Target, an AraC-type arabinose-binding/dimerisation domain-containing protein from Lactobacillales (possibly a single domain of it): MVQLFSIVSKHRGVDFHHPHSEKIGHPEEIDVYLALFIKTNAIFYINDKFHQVRPNSIVIFSPGTSFSYHNPEGDCINDYFRFHCSDPDFLKKLWIFF

Starting minibinder, 91 residues: NPEGERHVRVEDENTKLLVDNIGDVIIINIRASSDEMRAEIRRLIFDVVREPLRSVEFPAIEETADGRVRRVNVTVRSTESGEILIRLFRL

Predicted complex (target, then binder):
Amino acid sequence: MVQLFSIVSKHRGVDFHHPHSEKIGHPEEIDVYLALFIKTNAIFYINDKFHQVRPNSIVIFSPGTSFSYHNPEGDCINDYFRFHCSDPDFLKKLWIFF
Amino acid sequence: NPEGERHVRVEDENTKLLVDNIGDVIIINIRASSDEMRAEIRRLIFDVVREPLRSVEFPAIEETADGRVRRVNVTVRSTESGEILIRLFRL
């Protein structure tokens, strides 16, 4: 079975350092898809719940999401990729089929 | 392959993708034979999203949070115009 998705990049960043004291995230709802390539431990606050995210994770947020995150042990280091996708069910379809 | 595309195939048989889909957000943790291989796979994926005409391909065991498992061949490629195409081919 093959799934094929087409996405269009908006903005990209590499090895962005967030100082430990810096508030990180989007407390207001984002208007695009956001992929974070997590290089350090992080605790994410998403939809009123905490999620532990280990290094070498990719976290993808849909438009309309608000979130924040921090590394309890130091600075956060991540790459990011902001994009549009014409399929509003992109995340649902990406990992639904099994 | 299109002319000028740089393609990389990673041959780590111990690659696992741990996927937690919480609706509006997906968390994908990459496991591999070593920390270096994990970082390499992540870096290659990001190179594709950063540069046109890049491609990475790798086999993986995909495990979802509900414990379902499938073997896939993952391809992530960027077109000349900057579109990103993701293919999950079930093995």
């Amino acid at each position: 079975m093959v799934q094929l998705f087409s996405i269009v990049s908006k903005h990209r960043g590499v090895d962005f350092h967030h100082p430990h004291s810096e508030k990180i995230g989007h407390p207001e709802e984002i208007d695009v898809y956001l992929a974070l390539f997590i290089k350090t431990n992080a605790i994410f606050y998403i939809n009123d719940k905490f999620h532990q995210v280990r290094p070498n994770s990719i976290v993808i947020f849909s438009p309309g999401t608000s979130f924040s995150y921090h590394n309890p042990e130091g600075d956060c280091i991540n790459d990011y990729f902001r994009f549009h996708c014409s399929d509003p069910d992109f995340l649902k379809k990406l990992w639904i089929f099994f | 392959n299109p002319e000028g595309e740089r393609h990389v195939r990673v041959e780590d048989e111990n690659t696992k993708l741990l996927v937690d889909n919480i609706g509006d957000v997906i968390i994908i943790n990459i496991r591999a034979s070593s920390d270096e291989m994990r970082a390499e796979i992540r870096r290659l994926i990001f190179d594709v999203v950063r540069e046109p005409l890049r491609s990475v391909e790798f086999p993986a065991i995909e495990e979802t949070a509900d414990g379902r498992v499938r073997r896939v061949n993952v391809t992530v490629r960027s077109t000349e115009s900057g579109e990103i195409l993701i293919r999950l081919f079930r093995l």

The site combined exposed β-strands with a hydrophobic helical patch. Binder strand 3 formed backbone hydrogen bonds with target Asn56, Ile58 and Ile60, while strand 6 ran beside the target's N-terminal strand. Binder helix 1 lay across target Phe37 and Phe81, near the basic Arg12 and Lys39, and side chains from the binder's sheet met Leu91 and Trp95 of the helical patch. All structures and outcomes described here came from computation, and no affinity was measured. Each design was built on, and compared with, the best one so far, called the template.

The edit F46M, in helix 1, left predicted binding unchanged. Phenylalanine had rested against target Val14, Phe37 and Asp79, and methionine kept the latter two, while binder Arg50 lost touch with target Arg12. A flexible hydrophobic chain apparently served about as well as the ring. The starting sequence remained the template.

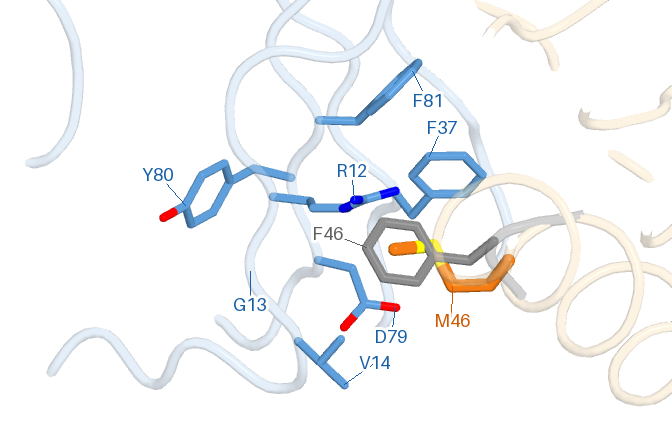
F46M near target Val14, Phe37 and Asp79, with the old side chain in gray, the new one in orange and target residues in blue. Here and below, any dashes link polar atoms that lie close in one sampled model; a bond that most other predictions lack is treated as absent in the text.

With R38A, also in helix 1, computed binding went up sharply. Alanine touched target Asn56 just as arginine had, but elsewhere binder Val19 and Ile28 gained contact with target Phe98, and binder Ile26 with target Leu94. Removing a long cationic chain may have let the binder settle more closely against the helical patch. This design became the template.

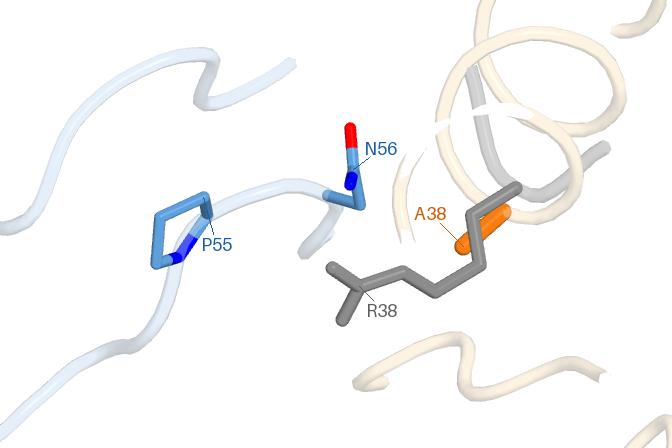
R38A beside target Pro55 and Asn56.

D24N, in the loop before strand 3, made no appreciable difference to predicted binding. Asparagine preserved the backbone hydrogen bonds to target Ser62 and added bonds to target Asn47 and Thr65. Such polar contacts often merely replace bonds to water, which may explain the lack of benefit. The edit was not kept.

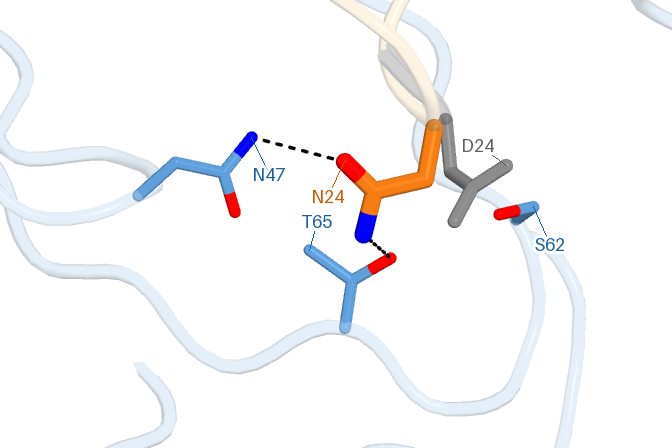
D24N with target Asn47, Ser62 and Thr65.

Predicted binding held level with F46Y. Tyrosine retained the ring's packing against target Val14, Phe37, Asp79 and Tyr80 and formed hydrogen bonds to the target backbone at Gly13 and Tyr80. These perhaps only repaid the cost of desolvating the hydroxyl, and the template kept Phe46.

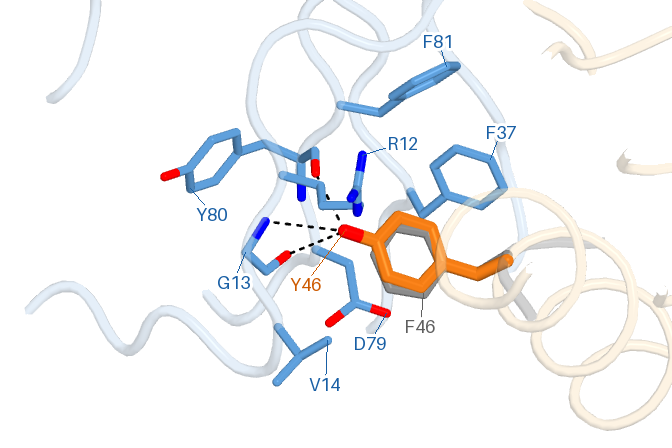
F46Y among target Gly13, Val14, Phe37, Asp79 and Tyr80.

A38T/R68Y was predicted to destabilize the complex greatly and was set aside. Threonine still touched target Asn56. On strand 5, however, Arg68 had donated hydrogen bonds to the backbone of target Trp95, Ile96 and Phe98, whereas tyrosine found no lasting partner. Helix 1 also lost contacts with target Val14, Phe37 and Asn56. Arginine suits the exposed carbonyls at a helix end, so its loss was a plausible cause, though a β-branched residue at position 38 may have contributed.

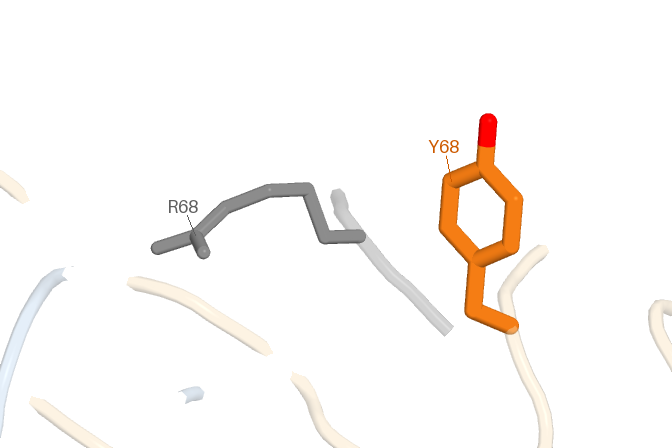
R68Y, with the old binder laid onto the new pose and no target residue near enough to draw.

For I22E/I30S, predicted binding was far weaker, and the template stood. Binder Ile22 had reached from its loop to target Ile46 and His51, and Ile30 in strand 3 had paired with the backbone of target Asn56. The edited binder could not be placed reliably, so its contacts were unknown. Polar replacements may have undermined packing at both ends of the strand, but their effects could not be separated.

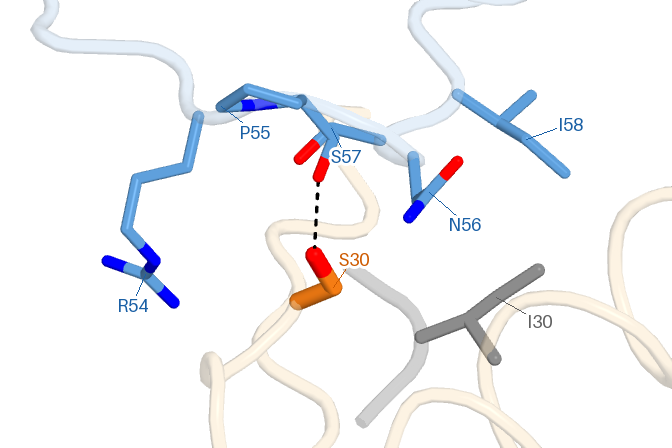
I30S alongside the target segment from Arg54 to Ile58.

The single edit I28Q sent computed binding steeply down and was not retained. In the middle of strand 3, Ile28 had combined backbone pairing to target Ile58 with side-chain contact to target Phe98. With glutamine, no dependable arrangement of the complex emerged. Isoleucine favors β structure and is readily buried, whereas an amide would probably have lacked hydrogen-bond partners in these nonpolar surroundings.

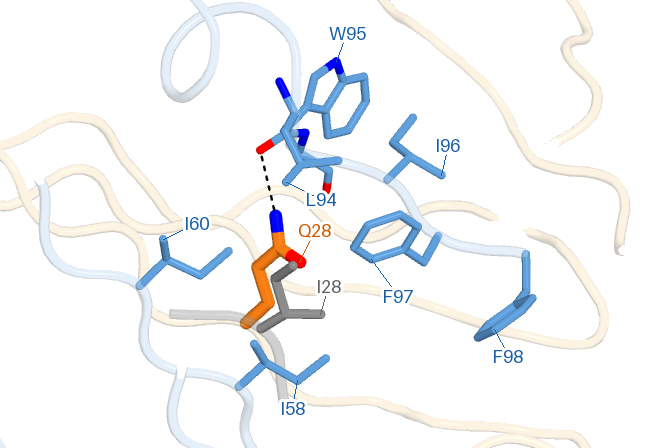
I28Q amid target Ile58, Ile60, Leu94, Trp95 and Phe98.

F46M/R50M improved predicted binding. Along helix 1, Met46 lay against target Val14, Phe37 and Asp79, and Met50 kept arginine's contact with target Arg12 while also reaching Val14. Binder Val49 now met target Arg12 as well, and binder Leu88 paired with the backbone of target Gln3. Since F46M alone had been neutral on an earlier template, R50M was the likelier contributor, perhaps by removing a positive charge beside the target's arginine. Both edits joined R38A in the template.

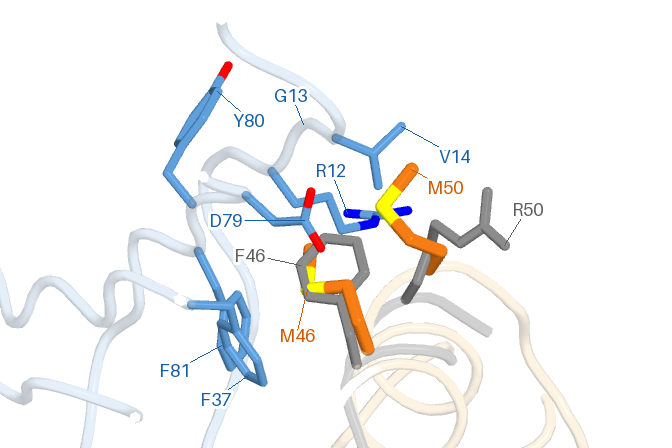
F46M/R50M facing target Arg12, Val14, Phe37 and Asp79.

Predicted binding was reduced by E83A/R90I, a pair of edits at opposite ends of strand 6. Ala83 could not make glutamate's hydrogen bond to target Ser6 and only grazed target Ile7. Ile90 stayed paired with target Met1 but gave up arginine's packing and hydrogen bond with target Phe97. Either loss could have loosened the strand's hold, and neither edit was carried forward.

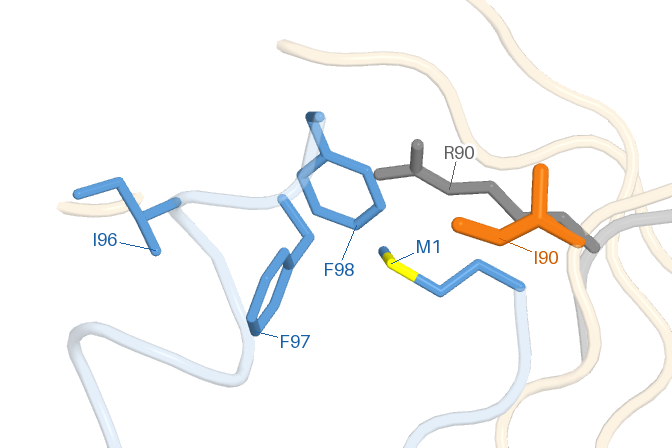
R90I near target Met1, Ile96, Phe97 and Phe98.

The design N21L/M50V showed essentially the same computed binding as the template, which stayed in place. On strand 2, Leu21 leaned on target Trp95 as asparagine had. The shorter Val50 touched target Arg12 but no longer Val14. This fitted the idea that the absence of a positive charge at position 50 mattered more than methionine's reach.

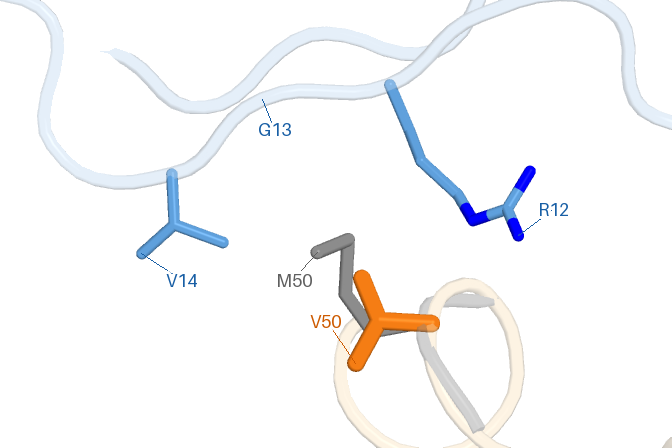
M50V next to target Arg12, Gly13 and Val14.

Computed binding went down with R68H/R90E, and the template kept both arginines. His68 made no persistent contact in place of the bonds to the target backbone at Trp95, Ile96 and Phe98. Glu90 held on to target Met1 but lost Phe97. A short histidine and an acidic glutamate were presumably poor partners for this cluster of carbonyls, although the share of each edit was unresolved.

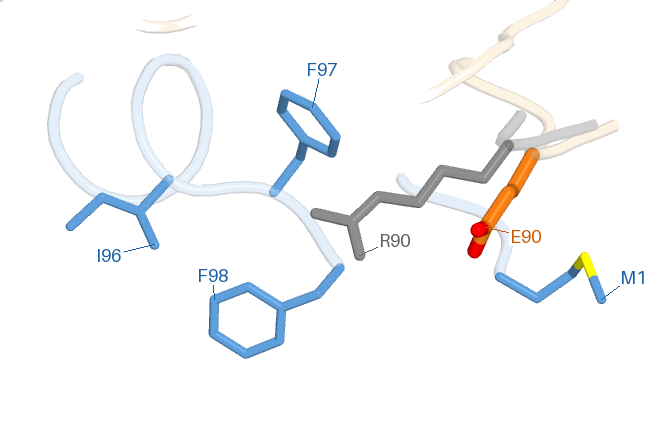
R90E with target Met1 and Ile96 to Phe98.

L85P, within strand 6, made predicted binding much weaker and was discarded. Leucine had lain against target Ser6, but proline had no stable contact. The binder shifted, and helix 1 lost packing against target Val14, Phe37 and Lys39. Proline lacks an amide hydrogen and restricts the backbone, so it probably distorted the strand, with effects well beyond its own position.

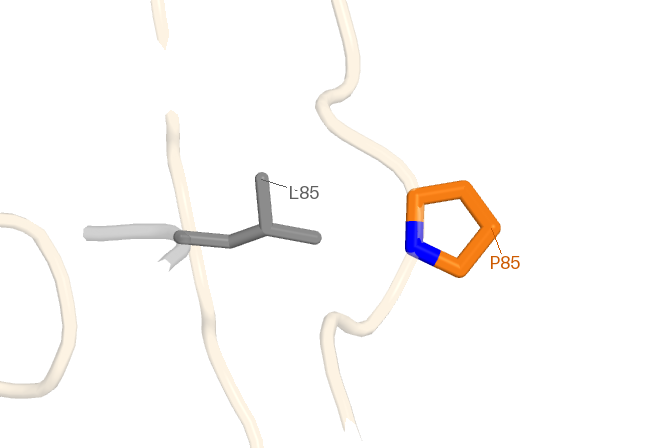
L85P, with the old binder superimposed on the new pose and no target residue within drawing distance.

D24S/F89L was predicted neither to stabilize nor to destabilize the complex. Ser24 maintained the loop's backbone bonds to target Ser62 and added a hydrogen bond to target Thr65, while Leu89 on strand 6 took over the ring's contact with target Val2. The loop seemed to rely chiefly on its backbone, and position 89 did not appear to need an aromatic group. The template was unaltered.

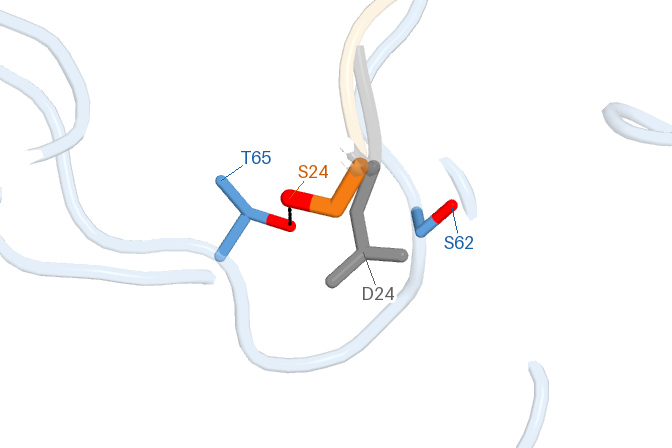
D24S beside target Ser62 and Thr65.

A large fall in computed binding followed L85P/R90N, which was not adopted. Neither new residue held a consistent contact, so their links to target Ser6, Met1 and Phe97 disappeared. The binder moved, breaking the hydrogen bonds from its Asn29 and Arg42 to target Pro55 and Asn56, respectively. L85P alone had caused a large loss, so little could be inferred about Asn90.

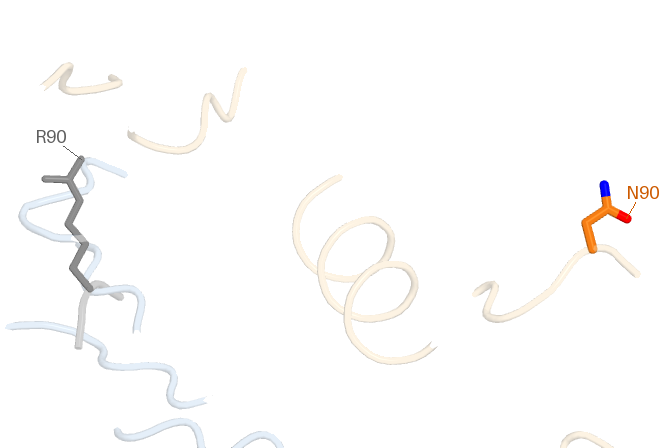
R90N, with the old binder overlaid on the new pose and no target residue close enough to show.

I26L/R70L greatly reduced predicted binding, and both edits were dropped. Leu26 in strand 3 remained paired with target Ile60 and touched target Leu94 and Trp95, but no longer Leu91. On strand 5, Leu70 met target Phe97, where arginine had only brushed Phe98. The binder changed position and helix 1 lost contacts with target Phe37, Lys39 and Asn56. Altered branching at position 26 or a new hydrophobic contact at 70 might have drawn it out of alignment.

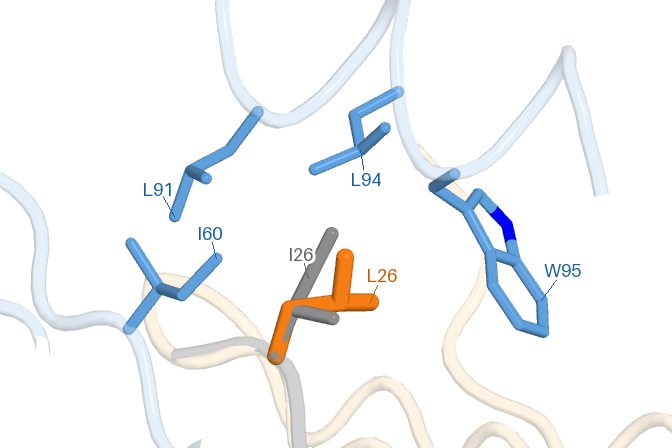
I26L among target Ile60, Leu91, Leu94 and Trp95.

With E62A/A65S, predicted binding was stronger. Ala62 on strand 4 touched target Phe98 as glutamate had, and loop residue 65 only skimmed target Trp95 before and after. Binder Leu17 and Ile84 gained contact with target Phe98 and Phe81, respectively, although binder Ile22 lost target Ile46 and binder Arg68 lost its bond to Phe98. The local contacts did not explain the gain, but removing a carboxylate from an aromatic patch may have helped. Both edits entered the template.

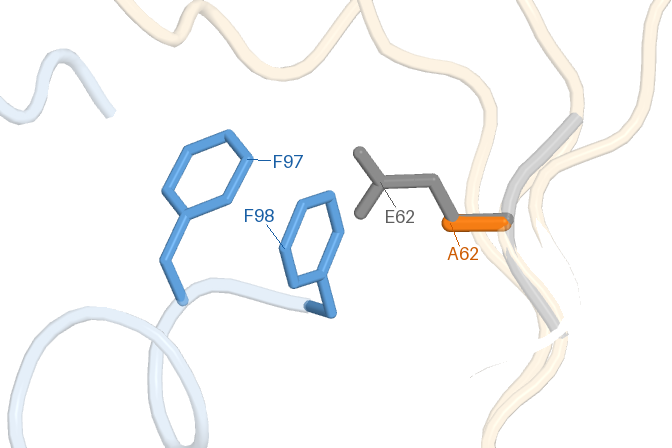
E62A near target Phe97 and Phe98.

L88D was predicted to destabilize the complex and was not kept. Aspartate still touched target Phe97, but leucine's backbone pairing with target Gln3 vanished, as did that of binder Arg90 with target Met1. A charged residue with little preference for β structure probably frayed this end of strand 6.

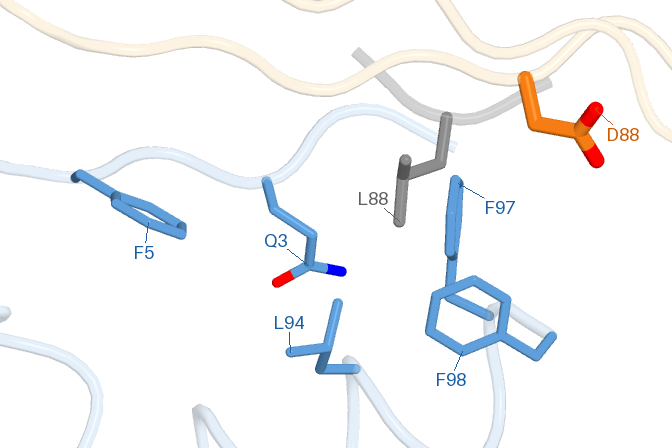
L88D with target Gln3, Phe5, Leu94 and Phe97.

Computed binding was unchanged by R90M, and the template retained arginine. Methionine preserved the pairing with target Met1 and the packing against Met1 and Phe97, without arginine's hydrogen bonds to the target backbone at Ile96 and Phe97. Reach therefore seemed more important here than charge. Isoleucine, glutamate and asparagine had all lost the Phe97 contact, though each had been accompanied by another edit.

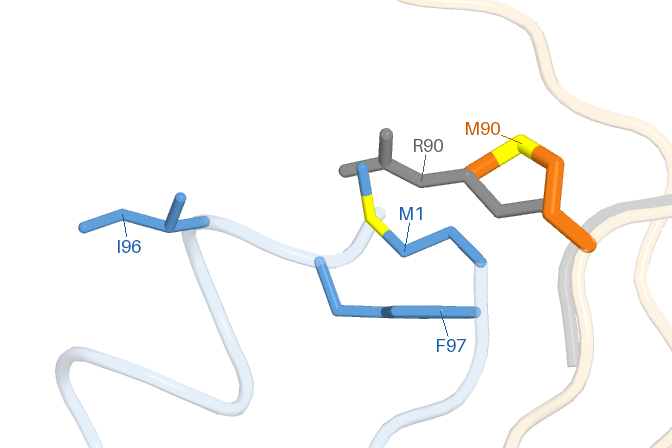
R90M beside target Met1, Ile96 and Phe97.

The best design overall carried R38A/F46M/R50M/E62A/A65S. Its predicted binding was far stronger than that of the starting sequence, and its interface was modelled with confidence.

Its sequence: NPEGERHVRVEDENTKLLVDNIGDVIIINIRASSDEMAAEIRRLIMDVVMEPLRSVEFPAIAETSDGRVRRVNVTVRSTESGEILIRLFRL

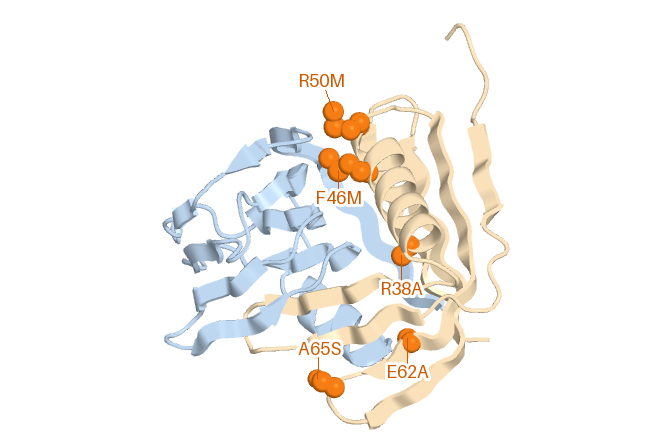
The whole final complex, with the target in pale blue, the binder in pale orange and the side chains that differ from the start as orange spheres.

Taken together, the predictions favored a binder that paired with two target strands: strand 3 and its preceding loop along target Asn56 to Ser62, and strand 6 along target Met1 to Ile7. They favored hydrophobic, strand-compatible side chains at binder positions 28, 85 and 88, and, on the less direct evidence of paired edits, isoleucine at 22, 26 and 30. Around the target's helical patch, the preferred binder had arginine at 68 to meet backbone carbonyls, a long side chain at 90 to reach target Phe97, and possibly a small uncharged residue at 62. On helix 1, it had alanine at 38, methionine or an aromatic residue at 46, and a nonpolar residue at 50, opposite target Arg12. Extra hydrogen bonds from binder position 24 brought no predicted gain. The edits most clearly disfavored were those that put proline, a polar amide or a carboxylate at the hydrophobic positions of the pairing strands.